A tryptophan on a loop near the N-terminus was the most distinctive residue of this site, on a rhodanese-like domain-containing protein from a Gammaproteobacteria bacterium. The starting design, a helical minibinder of 86 residues, gathered hydrophobic side chains around that ring and also lay against a target helix bearing further tryptophans and acidic residues.

Target sequence: MTSRLNAYWPRLAGLFLLGVIGFAAHAGEEGESPPSVEGATTIDIPEAQRLHAAGVKFIDVRNPRLFARRHVPGAIHLNLTDDFNLANLSATVGKDEPFVIYCSGITCSRSSDAAAWAVEWGFSQVKYFREGMAGWRDAGLPMVTSDD

Starting binder: SEESEKEQRRLEKLLSKEERKEVKEIAKFLRKNLGKLKTREQARAAFQQFSIKIFSDPSMTKRQRFITQRRLMIEAKKALRELKAQ

Backbone model:
């Protein structure tokens, strides 16, 4: 096990390229996603609504069953565990194009993980919508549901 | 970060014994190699290259890829903080 991993990973480590510096994130309360992600902009419900109305792309990183049940209208589904990778995100949005990442709400770490990965992949306009689907629904905003 | 590490340990317990050993070996490799880097640009380039390899490795399950990618981000953040402190 160890010898196979070492042989594989040393070759990978030799392919270094340039990157970009982010800045410090704030810690959240226990059991909650962080209130901020270094290099991303945390947005609230009014700003999420404004960006959505402006045609800014929303990336839903939840599992497929949650997405199918309900999601933000026009959201692009990139499941965090499989589809949310550098190749797929680059095919979806430009590196300097603003976009919103969301998951279920403030107890869901998927959107903070996704936002952090996007920042380190070099996306410069990551909007972290921490309040997520729960906040969107509770504000009475339109949703696509499985009965649509 | 303490909450992030706590969640990561919980996720690693969902892995089989063999997968968990593999993630531990990758984490050790990452700490060693990211700690040698001299610039933030090098650290971020390494993060991008390792991310590509994780998502292209046919021997990893979906769960293993996610947990390994998340571990990679934790190790990369540590390396970047240490470079800032210098």
């Amino acid at each position: 096990m160890t010898s196979r991993l070492n042989a594989y990973w040393p070759r990978l480590a030799g392919l270094f390229l340039l990157g970009v510096i982010g800045f410090a994130a704030h810690a959240g309360e226990e059991g909650e996603s962080p209130p901020s992600v270094e290099g991303a902009t945390t947005i609230d419900i009014p700003e999420a609504q404004r960006l959505h109305a402006a045609g800014v792309k929303f990336i839903d990183v939840r599992n497929p069953r949650l997405f199918a049940r309900r999601h933000v209208p026009g959201a692009i589904h990139l499941n965090l565990t499989d589809d949310f990778n550098l190749a797929n995100l680059s095919a979806t949005v430009g590196k300097d194009e603003p976009f919103v990442i969301y998951c279920s709400g403030i107890t869901c770490s998927r959107s903070s993980d996704a936002a952090a990965w996007a920042v380190e992949w070099g996306f410069s306009q990551v909007k972290y919508f921490r309040e997520g689907m729960a906040g969107w629904r509770d504000a009475g905003l339109p949703m696509v549901t499985s009965d649509d | 970060s303490e909450e992030s590490e706590k969640e990561q340990r919980r996720l690693e317990k969902l892995l089989s014994k063999e997968e968990r050993k593999e993630v531990k070996e990758i984490a050790k490799f990452l700490r060693k190699n990211l700690g040698k880097l001299k610039t933030r640009e090098q650290a971020r380039a390494a993060f991008q290259q390792f991310s590509i390899k994780i998502f292209s490795d046919p021997s990893m399950t979906k769960r293993q890829r996610f947990i390994t990618q998340r571990r990679l981000m934790i190790e990369a953040k540590k390396a970047l903080r240490e470079l800032k402190a210098q």

All structures and effects on binding here were computed, not measured, and reflect how a structure prediction model judged the interface. At each step a script made substitutions in the template, the best design so far.

## Step 1: Gln42 and Met60

The binder received leucine in place of Gln42, which had no steady target contact, and asparagine in place of Met60, a loop residue grazing the target's Trp9. The variant was predicted to bind far worse, and no reliable pose emerged. Losing hydrophobic cover near Trp9 may have mattered, though neither substitution was tested alone.

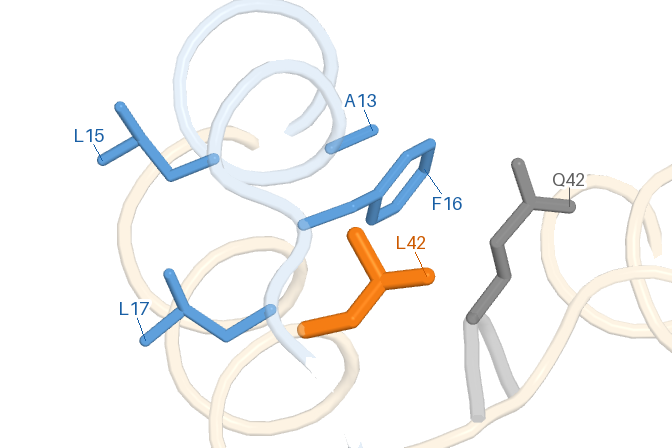
Leucine (orange) in place of Gln42 (gray), overlaid on the earlier pose, with target Ala13, Leu15, Phe16 and Leu17 in blue. Here and below, any dashes link polar atoms that lie close in one sampled model; the text goes by what most predictions agree on, which may be fewer bonds.

## Step 2: Ile26 and Asp57

Methionine went in place of Ile26, which rested on target Trp9 from helix 2, and valine in place of Asp57, a loop residue without a steady partner. The pair was computed to be unfavorable. The binder could not be placed with confidence; perhaps flexible methionine supported the ring less well than branched isoleucine.

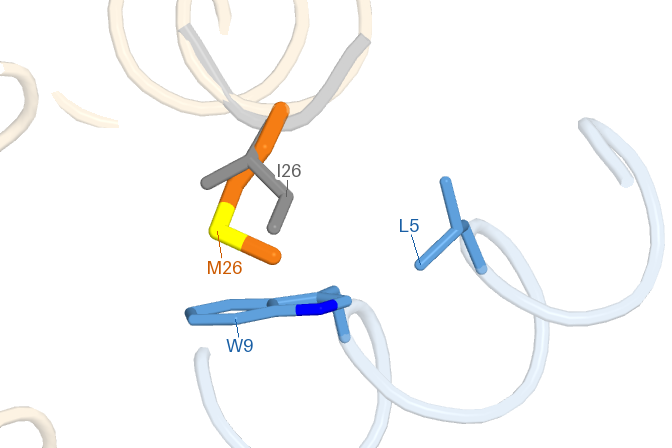
Methionine in place of Ile26, overlaid on the earlier pose, with target Leu5 and Trp9.

## Step 3: Glu41

On helix 3, leucine was tried in place of Glu41, which made no lasting contact. This was predicted to destabilize the complex. In a shifted pose, the leucine met target Gly19, binder Glu22 paired with target Arg4, and binder Lys53 and Ser56 hydrogen-bonded to target Tyr8. These gains did not explain the result.

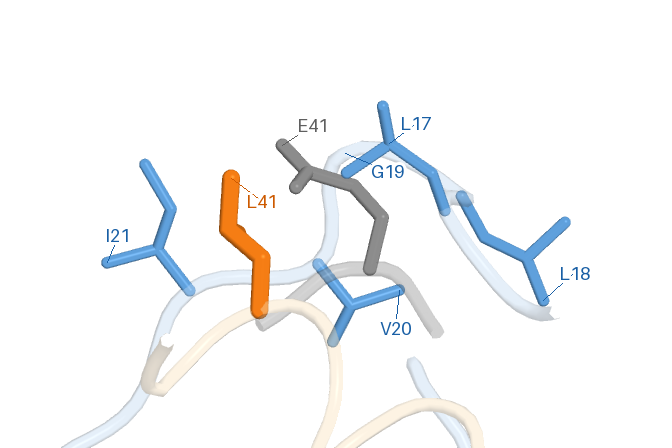
Leucine in place of Glu41, with target residues Leu17 through Ile21.

## Step 4: Arg44

This step put lysine in place of Arg44, a helix 3 residue that lay against target Glu120 and formed a salt bridge with it. The design was predicted to bind worse. Lysine only brushed Glu120, and the binder moved, bringing its Ser56 and Asp57 to target Tyr8. The charge was unchanged, so arginine's reach and broad guanidinium group probably mattered.

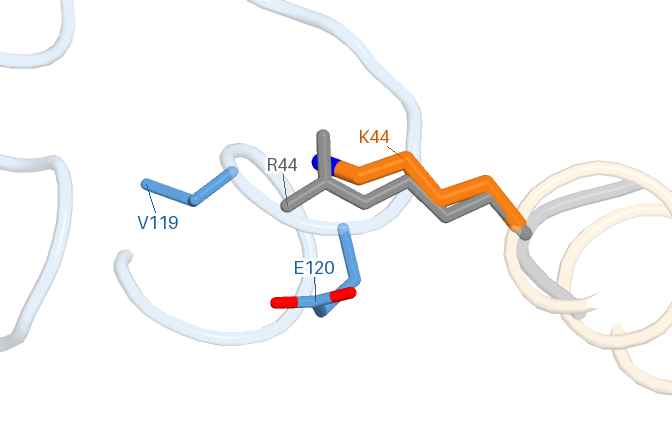
Lysine in place of Arg44, with target Val119 and Glu120 and the old binder overlaid on the new pose.

## Step 5: Lys53

Valine went in place of Lys53, which had no consistent contact with the target. The substitution was computed to be strongly unfavorable and left no trustworthy pose. The contacts offered no explanation, although valine's low helix propensity could have weakened helix 3.

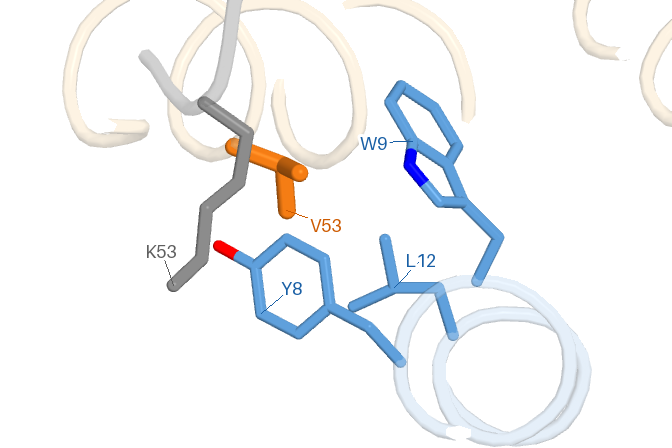
Valine in place of Lys53, with target Tyr8, Trp9 and Leu12.

## Step 6: Arg44 again

Next came aspartate in place of Arg44, the salt-bridge partner of target Glu120. Predicted binding was far worse, with no dependable pose. Lysine had at least kept the positive charge, whereas aspartate presumably repelled the glutamate.

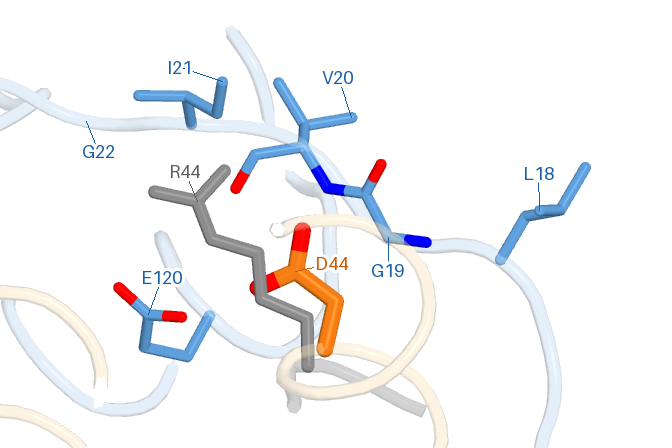
Aspartate in place of Arg44, overlaid on the earlier pose, with target Glu120 and Leu18 through Gly22.

## Step 7: Arg63 and Phe66

Helix 4 took glutamate in place of Arg63, which lacked a steady contact, and tyrosine in place of Phe66, which nestled against target Leu80, Thr81 and Trp117. The variant was predicted to bind better and became the template.

Tyr66 kept that packing and added a hydrogen bond to target Asp113. As the pose shifted, binder Glu63 met target Phe23 and binder Phe55 reached target Asp82. A hydroxyl plausibly suited an aromatic patch with an acidic rim, but either substitution could have supplied the gain.

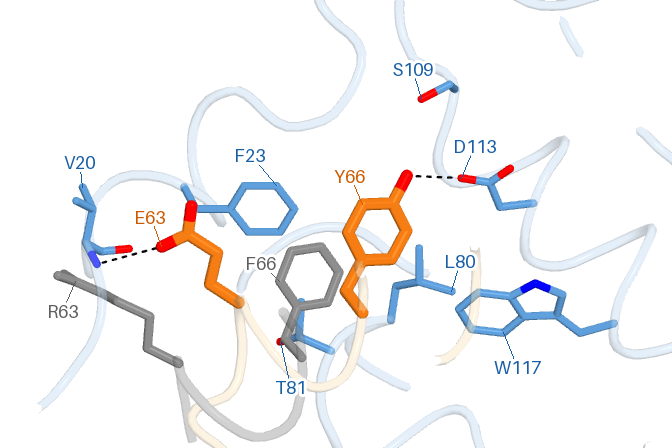
Tyrosine in place of Phe66 and glutamate in place of Arg63, with target Phe23, Leu80, Thr81, Asp113 and Trp117.

## Step 8: Phe50

Methionine was tried in place of Phe50 on helix 3, which in this template only skimmed target Leu5. It was predicted to destabilize the complex greatly. The methionine lay against target Trp9 in an altered pose, so lost contact was no clear explanation. A rigid ring may have shaped this part of the binder better.

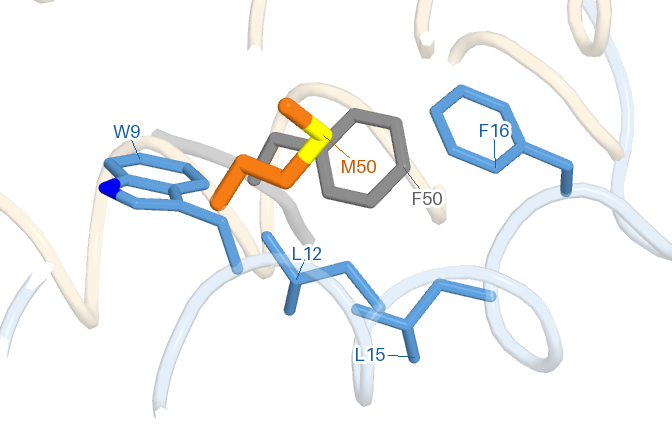
Methionine in place of Phe50, with target Trp9, Leu12, Leu15 and Phe16 and the old binder overlaid on the new pose.

## Step 9: Ile26 and Thr61

Valine went in place of both Ile26, which touched target Trp9, and Thr61, a loop residue with no regular partner. Together they were computed to be unfavorable. Val26 still reached Trp9, Val61 stayed unengaged, and a shift let binder Arg65 hydrogen-bond to the backbone of target Thr81. Isoleucine's shape may have fitted best, though a second substitution again clouded the comparison.

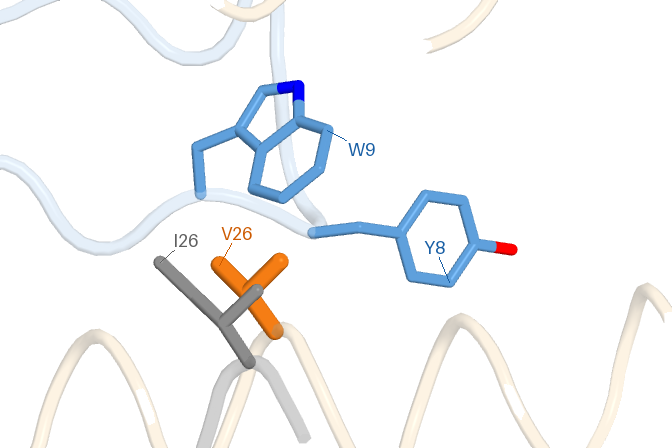
Valine in place of Ile26, with target Tyr8 and Trp9.

## Step 10: Glu18

On helix 2, isoleucine went in place of Glu18, which made glancing contact with target Leu15. The design was predicted to bind much worse, and its placement was uncertain. So faint a contact hardly explained this; the glutamate may have helped stabilize the binder's own helix.

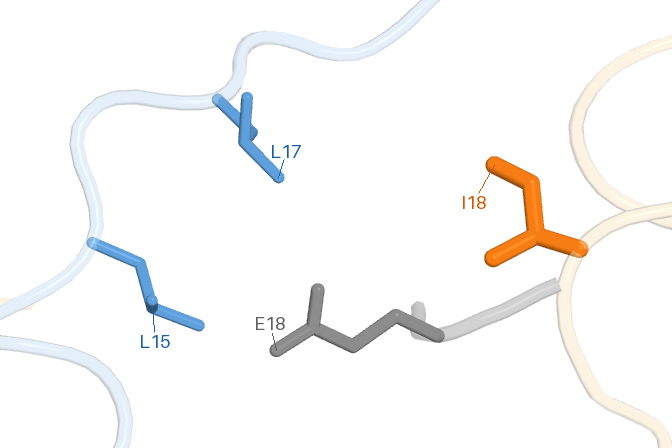
Isoleucine in place of Glu18, overlaid on the earlier pose, with target Leu15 and Leu17.

## Step 11: Glu18 and Ile52

This step combined alanine in place of Glu18, at the edge of target Leu15, with valine in place of Ile52, which leaned on target Leu86. The combination was predicted to destabilize the complex. Neither new residue held a contact, and binder Phe55 lost target Asp82. The shorter valine probably fell short of Leu86, though the alanine may also have contributed.

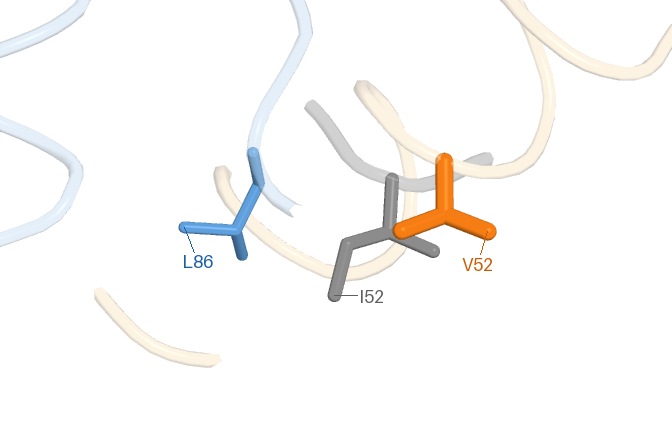
Valine in place of Ile52, with target Leu86.

## Step 12: Ala46 and Phe55

Helix 3 received glycine in place of Ala46, which had no stable contact, and aspartate in place of Phe55, which covered target Asp82 and Asn85. This was computed to be highly unfavorable, and no convincing pose was found. Glycine tends to loosen helices, while aspartate would have set a negative charge beside Asp82; either could have been responsible.

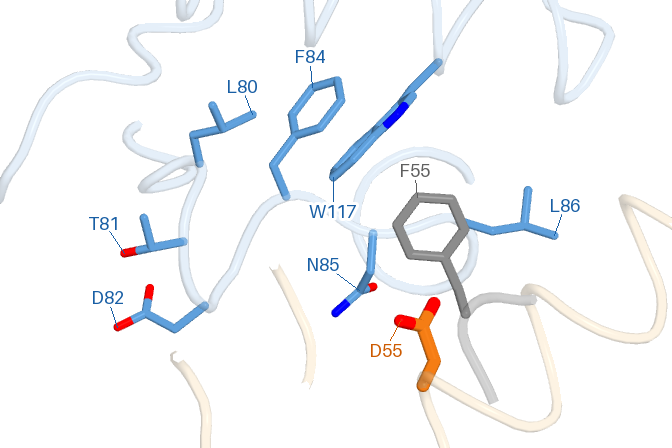
Aspartate in place of Phe55, with target residues including Asp82, Phe84, Asn85 and Leu86.

## Step 13: Arg65

Tyrosine went in place of Arg65, a helix 4 residue lightly touching target Thr81. The variant was predicted to bind far worse. With no reliable pose and so little contact to lose, the cause remained unclear.

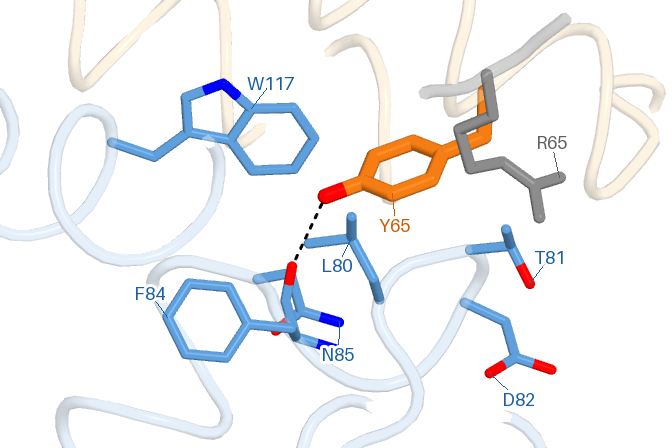
Tyrosine in place of Arg65, with target residues including Thr81, Asp82 and Trp117.

## Step 14: The binder's Leu80

Farther along helix 4, lysine went in place of the binder's Leu80, which just reached target Glu120. The substitution was predicted to stabilize the complex and was carried forward.

Lys80 lay against Glu120 and formed a salt bridge with it. The pose shifted, costing binder Arg44 its own bridge to Glu120 and binder Phe55 its contact with target Asp82. A long, positive side chain apparently suited this acidic spot well enough to outweigh those losses.

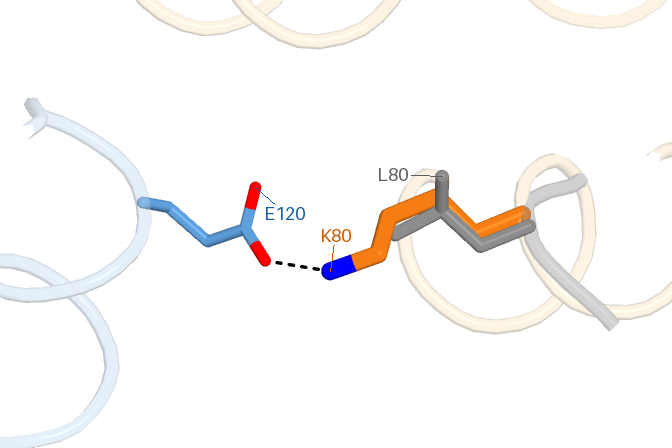
Lysine in place of binder Leu80, with target Glu120.

## Step 15: Phe50 and Ile54

The binder took valine in place of Phe50, now against target Leu5 and Trp9, and methionine in place of Ile54, also against Trp9. The pair was computed to be very unfavorable. Both new side chains merely grazed Trp9, and in the shifted pose binder Ser51 lost its hydrogen bond and packing with target Trp121. A looser fit around one tryptophan seemed to have disturbed another.

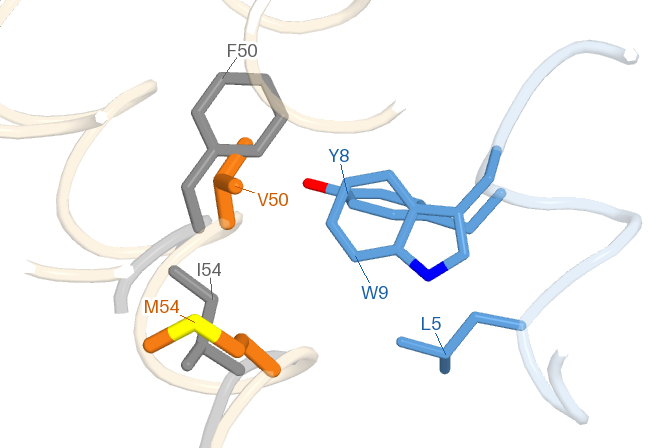
Valine in place of Phe50 and methionine in place of Ile54, with target Leu5, Tyr8 and Trp9 and the old binder overlaid on the new pose.

## Step 16: Glu18 and Phe55

Histidine went in place of Glu18, by now touching target Leu12, and lysine in place of Phe55, which rested on target Asn85. Binding was predicted to be much worse, with no clear pose. Both charges had now fared poorly at binder position 55, suggesting a preference for the uncharged ring, although neither was tried alone.

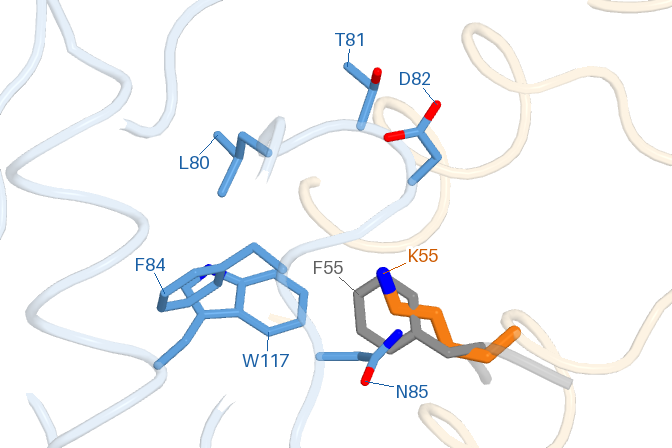
Lysine in place of Phe55, with target residues including Asp82, Phe84 and Asn85.

## Step 17: Glu25 and Ser51

This step put lysine in place of Glu25, which contacted target Pro10, and tyrosine in place of Ser51, which sat against target Trp121 and hydrogen-bonded to it. The changes were predicted to destabilize the complex severely, leaving the pose unresolved. Tyrosine was probably too bulky for the serine's space, though the charge reversal could also have hurt.

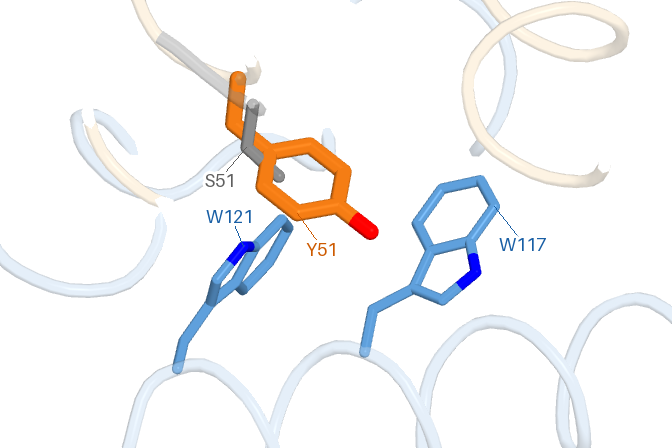
Tyrosine in place of Ser51, overlaid on the earlier pose, with target Trp117 and Trp121.

## Step 18: Glu19 and Ala43

Glutamine went in place of Glu19 on helix 2, and leucine in place of Ala43 on helix 3; neither old residue had a steady target contact. The pair was computed to be favorable and joined the template. The pose shifted, but neither new residue engaged the target, so the contacts did not explain the gain. The binder's helices may have settled differently against each other.

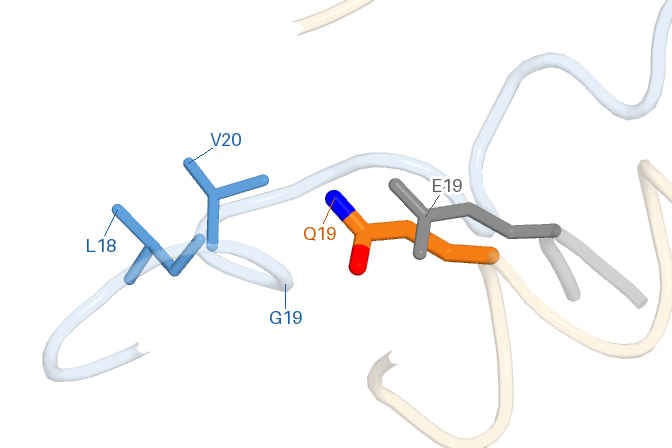
Glutamine in place of Glu19, with target Leu18, Gly19 and Val20.

## Step 19: Gln69

Lysine was tried in place of Gln69, which lay against target Trp117 from helix 4. The design was predicted to bind far worse. The lysine still touched Trp117 and hydrogen-bonded to the backbone of target Phe84, while a shift brought binder Phe29 onto target Trp9. Partly burying a charge may have cost more than these contacts returned.

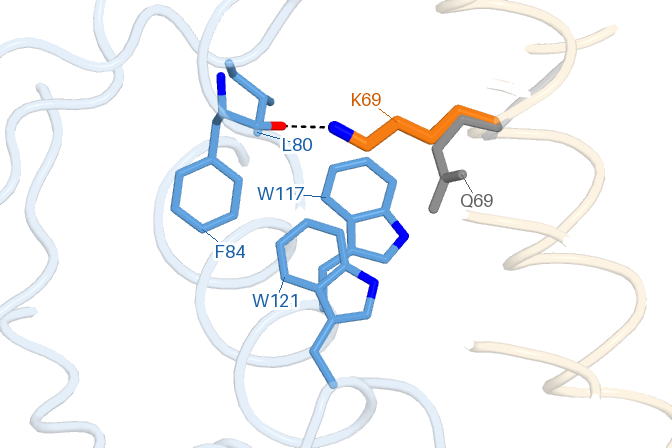
Lysine in place of Gln69, with target Leu80, Phe84, Trp117 and Trp121 and the old binder overlaid on the new pose.

## What the predictions favored

The best design came from step 18 and was predicted to bind far better than the start. It carried glutamine in place of Glu19, leucine in place of Ala43, glutamate in place of Arg63, tyrosine in place of Phe66 and lysine in place of Leu80.

Final binder: SEESEKEQRRLEKLLSKEQRKEVKEIAKFLRKNLGKLKTREQLRAAFQQFSIKIFSDPSMTKEQRYITQRRLMIEAKKAKRELKAQ

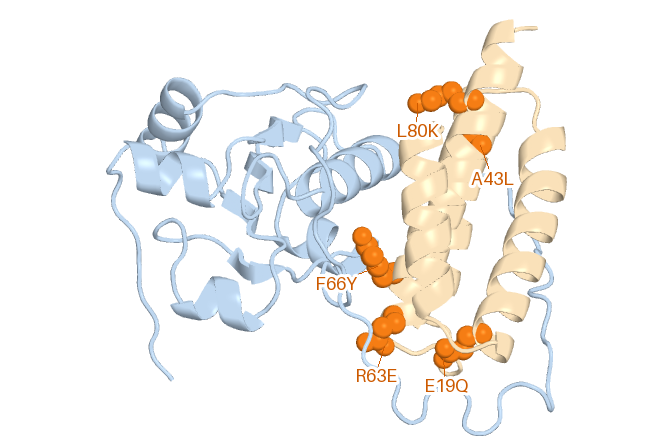
The final complex, with the target pale blue, the binder pale orange and the substituted side chains as orange spheres.

The predictions favored a close fit around the target's tryptophans. Trp9 was best served by the binder's aromatic Phe50 and branched Ile26 and Ile54. Target Trp121 took the binder's Phe47, Gln48 and small, hydrogen-bonding Ser51. Target Trp117 took Met73, neutral Gln69 and Tyr66, which also hydrogen-bonded to target Asp113. Nearby, the binder's hydrophobic Ile52 and Phe55 covered target Leu86 and Asn85.

Around this core, the favored design met the target's acids with long, positive side chains: binder Lys62 for Asp82, Arg70 for Asp113, Arg40 and Lys80 for Glu120, and Lys80 and Lys84 for Glu38.

On the binder, the predictions argued against replacing Arg44 with an acid, Gln69 with lysine or Phe50 with a nonaromatic residue. Paired substitutions suggested, less firmly, avoiding bulk at position 51 and charge at 55. Even lightly engaged residues were not free to change: the predictions preferred charged Glu18, Glu41, Lys53 and Arg65 to the more hydrophobic replacements tried.